Antibody variants against a bacterial DUF3781 domain-containing protein

The target is a bacterial DUF3781 domain-containing protein: MISGIAENICYTDLVYGRVNKKLKLDSSNQEIEKMVIDILNNPHSKVVKTGKNFYVSDSDRRVRLTVNSFNYRLITADRI

The starting antibody Fv, with each chain numbered sequentially: VH: QVQLQESGPGLVKPSETLSLTCTVSGFLVSKYSLHWVRQAPGKGLEWLGVITFVGDTYYNTPFTSRLTISVDTSKNQFSLKLSSVTAADTAVYYCARYEGAVLAHWGQGTLVTVSS VL: EIVLTQSPDFQSVTPKEKVTITCRASQSVSALLHWYQQKPDQSPKLLIKHATTLQSGIPSRFSGSGSGTDFTLTINSLEAEDAATYYCQQTDSAPMTFGQGTKLEIK

A model of the two together, with the target as the first chain:
Amino acid sequence: MISGIAENICYTDLVYGRVNKKLKLDSSNQEIEKMVIDILNNPHSKVVKTGKNFYVSDSDRRVRLTVNSFNYRLITADRI
Amino acid sequence: QVQLQESGPGLVKPSETLSLTCTVSGFLVSKYSLHWVRQAPGKGLEWLGVITFVGDTYYNTPFTSRLTISVDTSKNQFSLKLSSVTAADTAVYYCARYEGAVLAHWGQGTLVTVSS
Amino acid sequence: EIVLTQSPDFQSVTPKEKVTITCRASQSVSALLHWYQQKPDQSPKLLIKHATTLQSGIPSRFSGSGSGTDFTLTINSLEAEDAATYYCQQTDSAPMTFGQGTKLEIK
Repeated sequence: MISGIAENICYTDLVYGRVNKKLKLDSSNQEIEKMVIDILNNPHSKVVKTGKNFYVSDSDRRVRLTVNSFNYRLITADRI
Repeated sequence: QVQLQESGPGLVKPSETLSLTCTVSGFLVSKYSLHWVRQAPGKGLEWLGVITFVGDTYYNTPFTSRLTISVDTSKNQFSLKLSSVTAADTAVYYCARYEGAVLAHWGQGTLVTVSS
Repeated sequence: EIVLTQSPDFQSVTPKEKVTITCRASQSVSALLHWYQQKPDQSPKLLIKHATTLQSGIPSRFSGSGSGTDFTLTINSLEAEDAATYYCQQTDSAPMTFGQGTKLEIK
């Protein structure tokens, strides 16, 4: 359920640098958090739970989020 | 306003099942991961387990065979059952709501005594 | 399972003094380490979330620091109402675990 992920998502300090590096961005922390929420709110986004993680794919933005399913922290983002 | 309240029998006989309910207000149980924590008299806090908003359960290792956490969305409640109790299960039991990677809201706790 | 070890177990302190409590994790929990205050016959109250973030409504004399494995709760200028037991907790990995607690008493 993507809406529950959006209500519980959290960030550690190092994830912002990781997202910028992975997606080749130079975004502020606030801009990254907005992008994540926009991905989670996109009605075209698809979620799969595999092992310990949710994988939320936004084909419009060509980004996949990896979110821990126990603590809901953003682990990483990847271009797709 | 977010509130959680534990309820159930204060006395349970050894070998029986301890059963508690957490009644909540100010939020829907279907939207949050919901936890149980206990504290034996004079001792520290012990995490028991969680039911996530997608319905997955995770139980602390000593309890995996005895503990069941469930949710009733129609009553906006979640519950704990702990089978085959002994005196070592005497504790104050707390329900808590997880949000933002932390247990921010707790019930007041209810003491359960396991005694003949 | 991640073990959290607090130090000290007990401390008797004079009002207005600075108090430092440490929490050491057996493996990295990144910043997913939290501090709670518990007064007698009360439920735990969240003080610090994510190692350093002061919870809304908590006095500014409380602060947290650390990441990875070594964490510190600091109370600057202790007040009488701060007599309580303090717990650290990690939410990085299941099972969630608490430190054994640190009891502060007022001299």

All structures and binding changes here are computed predictions, not measurements.

What does light-chain p.Ala31Asn do in CDR-L1, where the alanine has no consistent contact with the target?

Prediction: Computed affinity is much higher than for the starting antibody, and this variant becomes the parent. Asn31 rests against target Asp13 and hydrogen-bonds to it, while heavy-chain Val54 picks up target Lys49. The amide probably offers the acidic loop residue a partner that a methyl group cannot.

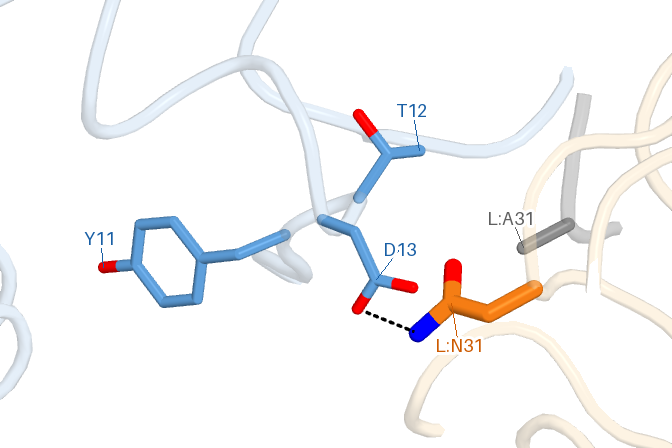
Light-chain p.Ala31Asn, with the old side chain gray, the new one orange, and target Tyr11, Thr12 and Asp13 blue. In every panel, a dashed line is a polar contact in that particular model; the text counts only contacts that most of the models share.

Light-chain Thr91 in CDR-L3 hydrogen-bonds through its backbone to target Asn71. How does p.Thr91Leu fare?

Prediction: The calculation disfavors it. Leu91 keeps the bond and reaches target Phe70, but light-chain Met96 loses its contact with that ring. The larger side chain may displace its neighbor, a cost that new contacts elsewhere do not offset.

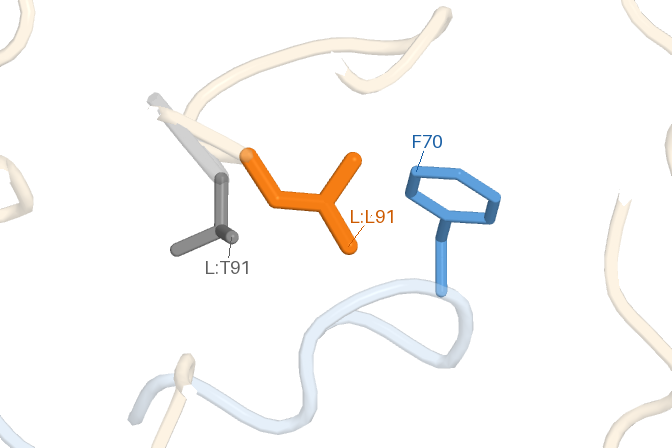
Light-chain p.Thr91Leu beside target Phe70.

Light-chain Asp92 also bonds to target Asn71 through its backbone. What follows from p.Asp92Tyr?

Prediction: The edit is predicted to be neutral, and the parent stays. Tyr92 retains the bond, which needs no particular side chain, and lies against target Arg73 without evident benefit.

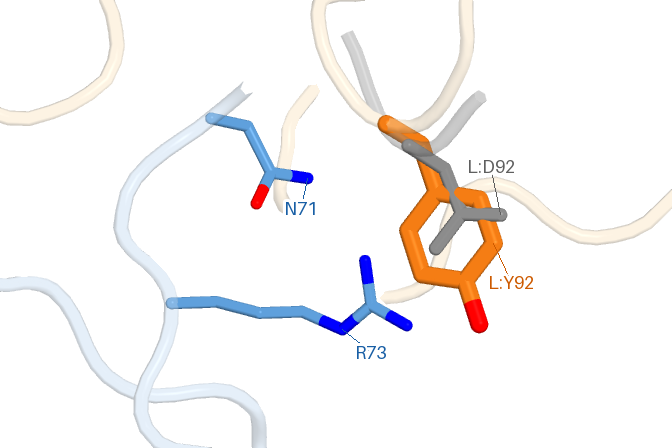
Light-chain p.Asp92Tyr with target Asn71 and Arg73.

In CDR-H3, heavy-chain Ala101 sits against target Cys10. What is the effect of p.Ala101Thr?

Prediction: Modelled affinity is lower. Thr101 still meets Cys10, but light-chain Ser30 loses contact with target Thr12. A branched side chain may be too bulky here, nudging the target loop away.

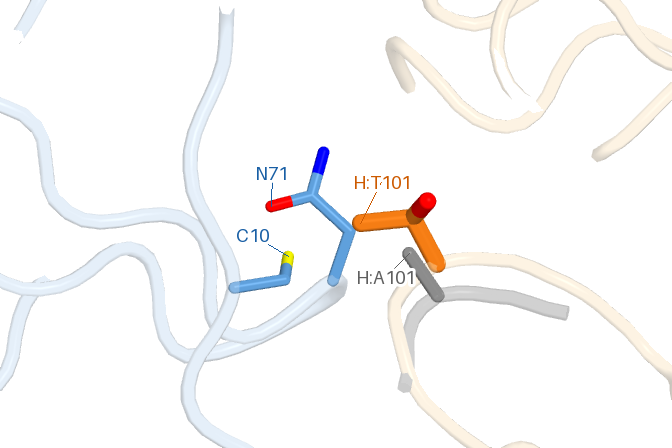
Heavy-chain p.Ala101Thr with target Cys10 and Asn71.

What about heavy-chain p.Ala101Lys, replacing the same alanine against target Cys10?

Prediction: This is strongly disfavored by the calculation. No reliable bound arrangement emerges, so there are no contacts to interpret. Together with the threonine result, it suggests room for only a small residue.

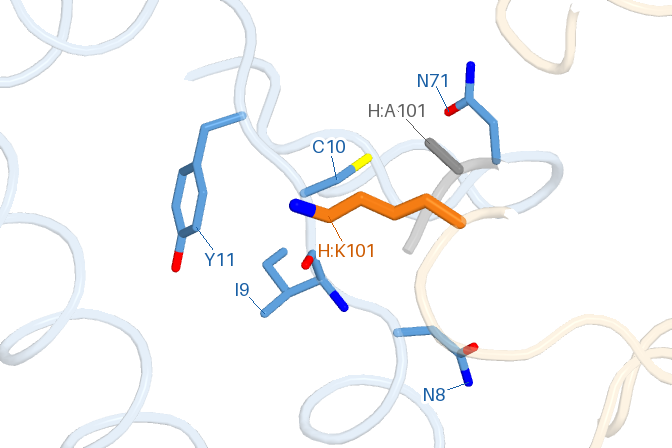
Heavy-chain p.Ala101Lys with target Asn8, Ile9, Cys10, Tyr11 and Asn71.

Heavy-chain Val50 in CDR-H2 contacts target Phe70, while heavy-chain Gly100 in CDR-H3 only grazes target Asn8 and Cys10. How do p.Val50Ile and p.Gly100Val fare together?

Prediction: The pair is predicted to be deleterious. Ile50 stays on Phe70 and Val100 settles against Cys10, but heavy-chain Trp47 and Ala101 lose those respective partners. The added bulk seems to crowd out existing contacts, though neither edit can be blamed individually.

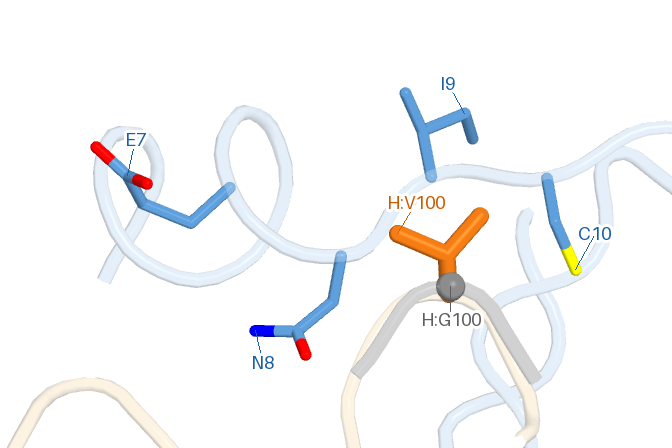
Heavy-chain p.Gly100Val with target Glu7, Asn8, Ile9 and Cys10.

Heavy-chain Tyr58 in CDR-H2 leans on target Phe70, and light-chain Asn31 bonds to target Asp13. What happens with heavy-chain p.Tyr58Gln plus light-chain p.Asn31Arg?

Prediction: Expected affinity is much lower. Arg31 forms a salt bridge with Asp13, but Gln58 hardly reaches Phe70. Losing the aromatic packing is a plausible cause, although the arginine could also contribute.

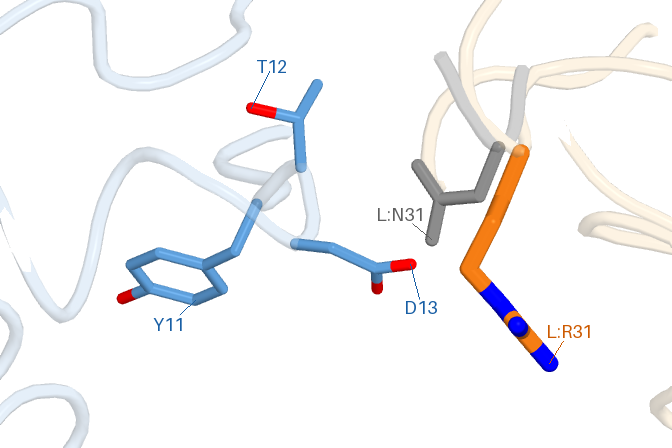
Light-chain p.Asn31Arg with target Tyr11, Thr12 and Asp13.

Heavy-chain Phe53 in CDR-H2 covers target Met1, Gly4, Ile5 and Tyr72. What does p.Phe53Asn change?

Prediction: Computed affinity is about the same, so the parent is retained. Asn53 gives up the first three contacts but stays against Tyr72, hydrogen-bonding to it through both backbone and side chain. These bonds may compensate for the lost hydrophobic packing.

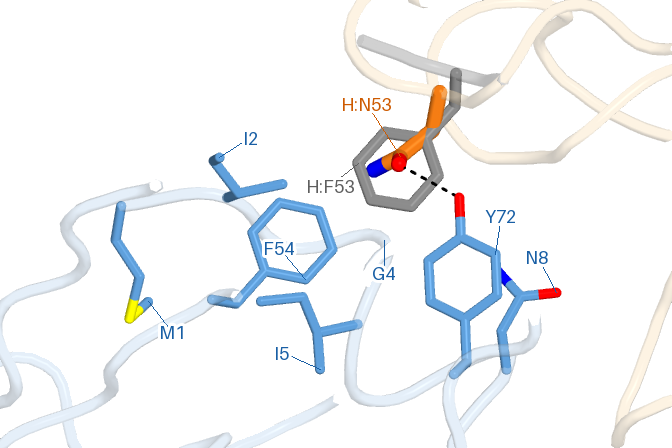
Heavy-chain p.Phe53Asn among target residues including Met1, Gly4, Ile5 and Tyr72.

With heavy-chain Phe53 on that same patch and the light-chain Asp92 backbone bonded to target Asn71, how does heavy-chain p.Phe53Leu combine with light-chain p.Asp92Met?

Prediction: The calculation favors the pair, and both edits enter the parent. Leu53 contacts target Met1, Gly4 and Tyr72, and its backbone bonds to Tyr72. Met92 keeps the Asn71 bond and lies along target Arg73. The neutral Asn53 and Tyr92 variants made similar new contacts, so these do not fully explain the gain, and neither edit can be credited alone.

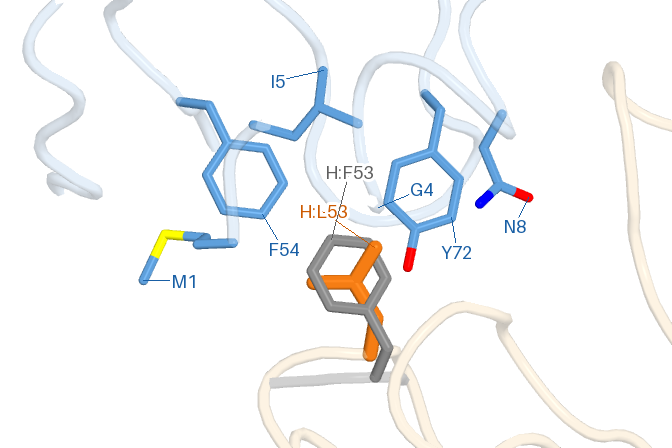
Heavy-chain p.Phe53Leu among target residues including Met1, Gly4, Phe54 and Tyr72.

Heavy-chain Ser33 in CDR-H1 hydrogen-bonds to target Tyr72. How does p.Ser33Asn compare?

Prediction: It is predicted to be deleterious. Asn33 bonds to and presses against Tyr72, and also bonds to the backbone of target Ser69 and Phe70. The contacts do not explain the decline; perhaps burying a larger polar group costs more than its bonds return.

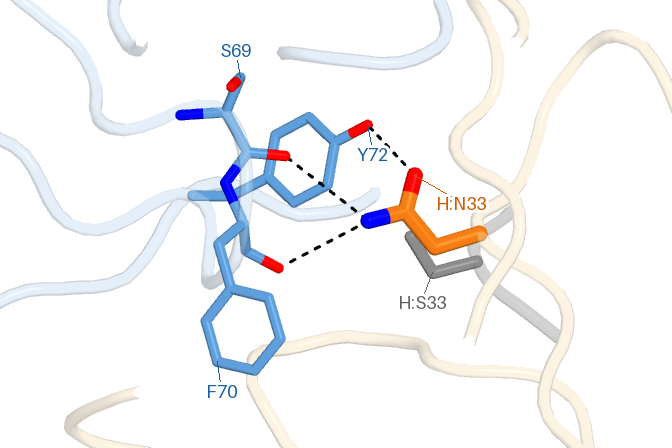
Heavy-chain p.Ser33Asn with target Ser69, Phe70 and Tyr72.

What comes of light-chain p.Leu32Ser in CDR-L1, where the leucine rests on target Thr12?

Prediction: Modelled affinity is far lower. Ser32 hydrogen-bonds to target Arg73 but leaves Thr12. A small hydroxyl side chain apparently cannot replace leucine's nonpolar cover over this loop.

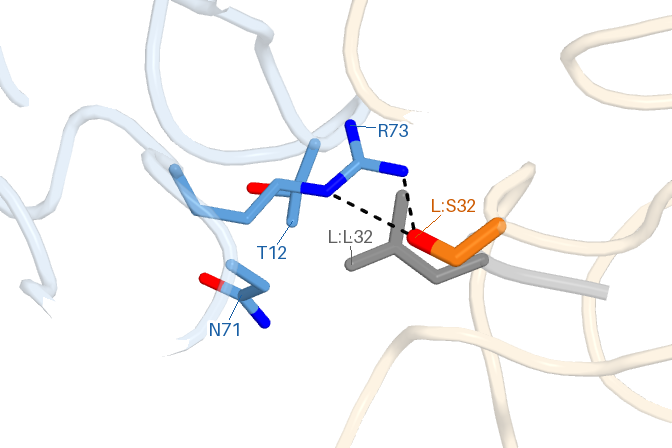
Light-chain p.Leu32Ser with target Thr12, Asn71 and Arg73.

Heavy-chain Glu99 in CDR-H3 only brushes Glu7 and Asn8 on a target helix. What does p.Glu99Tyr do?

Prediction: The edit is predicted to be strongly beneficial and joins the parent. Tyr99 lies against Glu7, and its backbone and that of heavy-chain Tyr98 both bond to Asn8. Removing a negative charge near Glu7 while adding a broad ring probably lets the loop settle onto the helix.

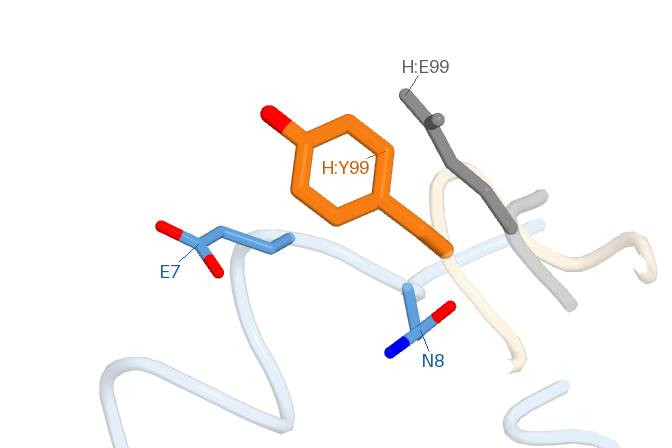
Heavy-chain p.Glu99Tyr with target Glu7 and Asn8.

Heavy-chain Tyr98 touches target Asn8, Asn71 and Tyr72, bonding to Asn8 and to the Asn71 backbone. How does p.Tyr98Asn fare?

Prediction: The variant is disfavored by the calculation. Asn98 makes only a hydrogen bond to Asn8, and heavy-chain Tyr99 no longer rests on target Glu7. The Tyr98 ring likely bridges two target segments while supporting its neighbor.

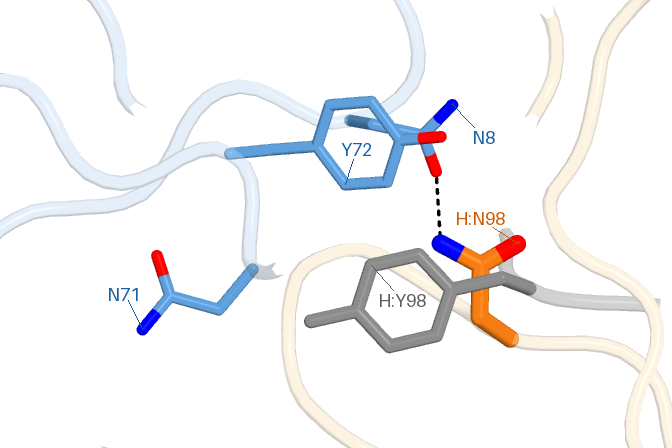
Heavy-chain p.Tyr98Asn with target Asn8, Asn71 and Tyr72.

What happens when heavy-chain p.Tyr58Phe removes the hydroxyl from a ring lying against target Phe70?

Prediction: Expected affinity is essentially unchanged, and the parent keeps tyrosine. Phe58 preserves the contact, suggesting that the ring matters more than the hydroxyl.

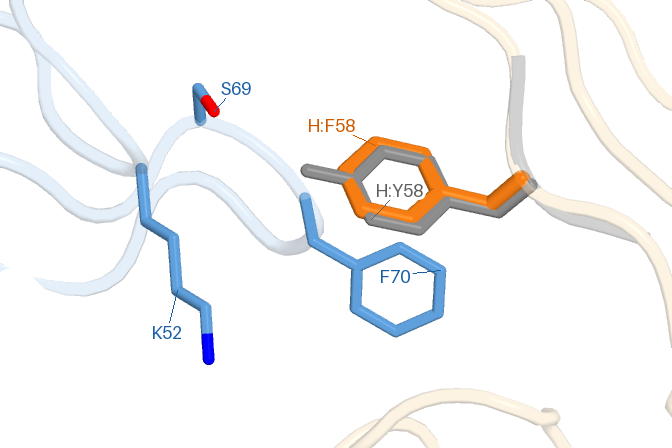
Heavy-chain p.Tyr58Phe with target Lys52, Ser69 and Phe70.

Heavy-chain Tyr99 rests on target Glu7 and bonds through its backbone to target Asn8. What is the effect of p.Tyr99Asn?

Prediction: Computed affinity is lower. Asn99 scarcely reaches either residue, and heavy-chain Tyr98 loses its backbone bond to Asn8. Since asparagine is also uncharged, tyrosine's advantage probably involves its ring as well as the absence of a negative charge.

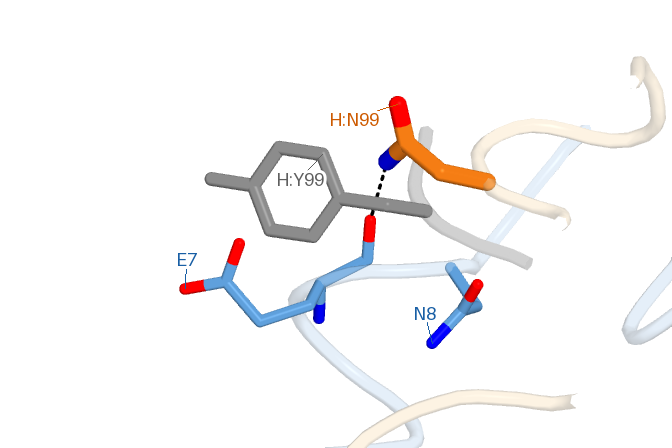
Heavy-chain p.Tyr99Asn with target Glu7 and Asn8.

The top-ranked variant carries heavy-chain p.Phe53Leu and p.Glu99Tyr with light-chain p.Ala31Asn and p.Asp92Met. Its predicted affinity is far higher than the starting antibody's, and its interface is modelled with confidence.

Its sequence: VH: QVQLQESGPGLVKPSETLSLTCTVSGFLVSKYSLHWVRQAPGKGLEWLGVITLVGDTYYNTPFTSRLTISVDTSKNQFSLKLSSVTAADTAVYYCARYYGAVLAHWGQGTLVTVSS VL: EIVLTQSPDFQSVTPKEKVTITCRASQSVSNLLHWYQQKPDQSPKLLIKHATTLQSGIPSRFSGSGSGTDFTLTINSLEAEDAATYYCQQTMSAPMTFGQGTKLEIK

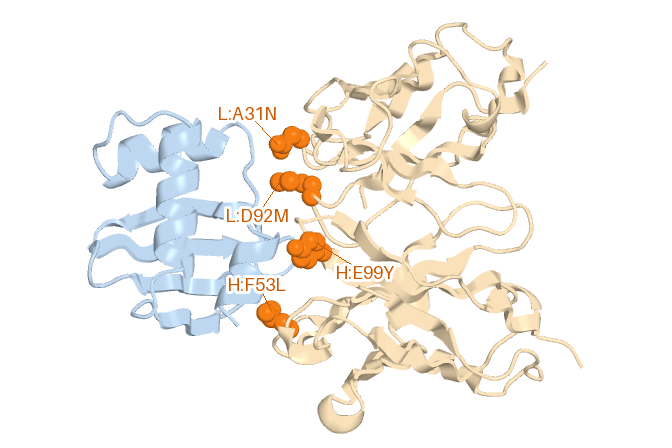
The whole final complex, with the target pale blue, the antibody pale orange, and side chains that differ from the start as orange spheres.

The predictions favor a binder that surrounds target Phe70 with aromatic and nonpolar side chains: heavy-chain Trp47, Val50 and either Tyr58 or Phe58, plus light-chain Ala94 and Met96. Beside it, target Asn71 takes backbone bonds from light-chain positions 91 and 92, and target Tyr72 pairs with the small heavy-chain Ser33. Heavy-chain Asp56 adds a salt bridge to target Lys49, though no variant tests it.

Along target Glu7 to Cys10, the calculation prefers tyrosines at heavy-chain 98 and 99, followed by small residues, most clearly alanine at 101. For target Tyr11 to Asp13, it favors the nonpolar light-chain Leu32 and the polar light-chain Asn31. In the final model that asparagine bonds to the Tyr11 backbone, while light-chain Ser67 bonds to Asp13. Heavy-chain 53 and light-chain 92 tolerate varied chemistry, with leucine and methionine favored as a pair.

The predictions argue against an acidic residue facing target Glu7, extra bulk around target Cys10 or Phe70, and small polar replacements for heavy-chain Tyr98, heavy-chain Tyr99 or light-chain Leu32, even when they bring a new hydrogen bond.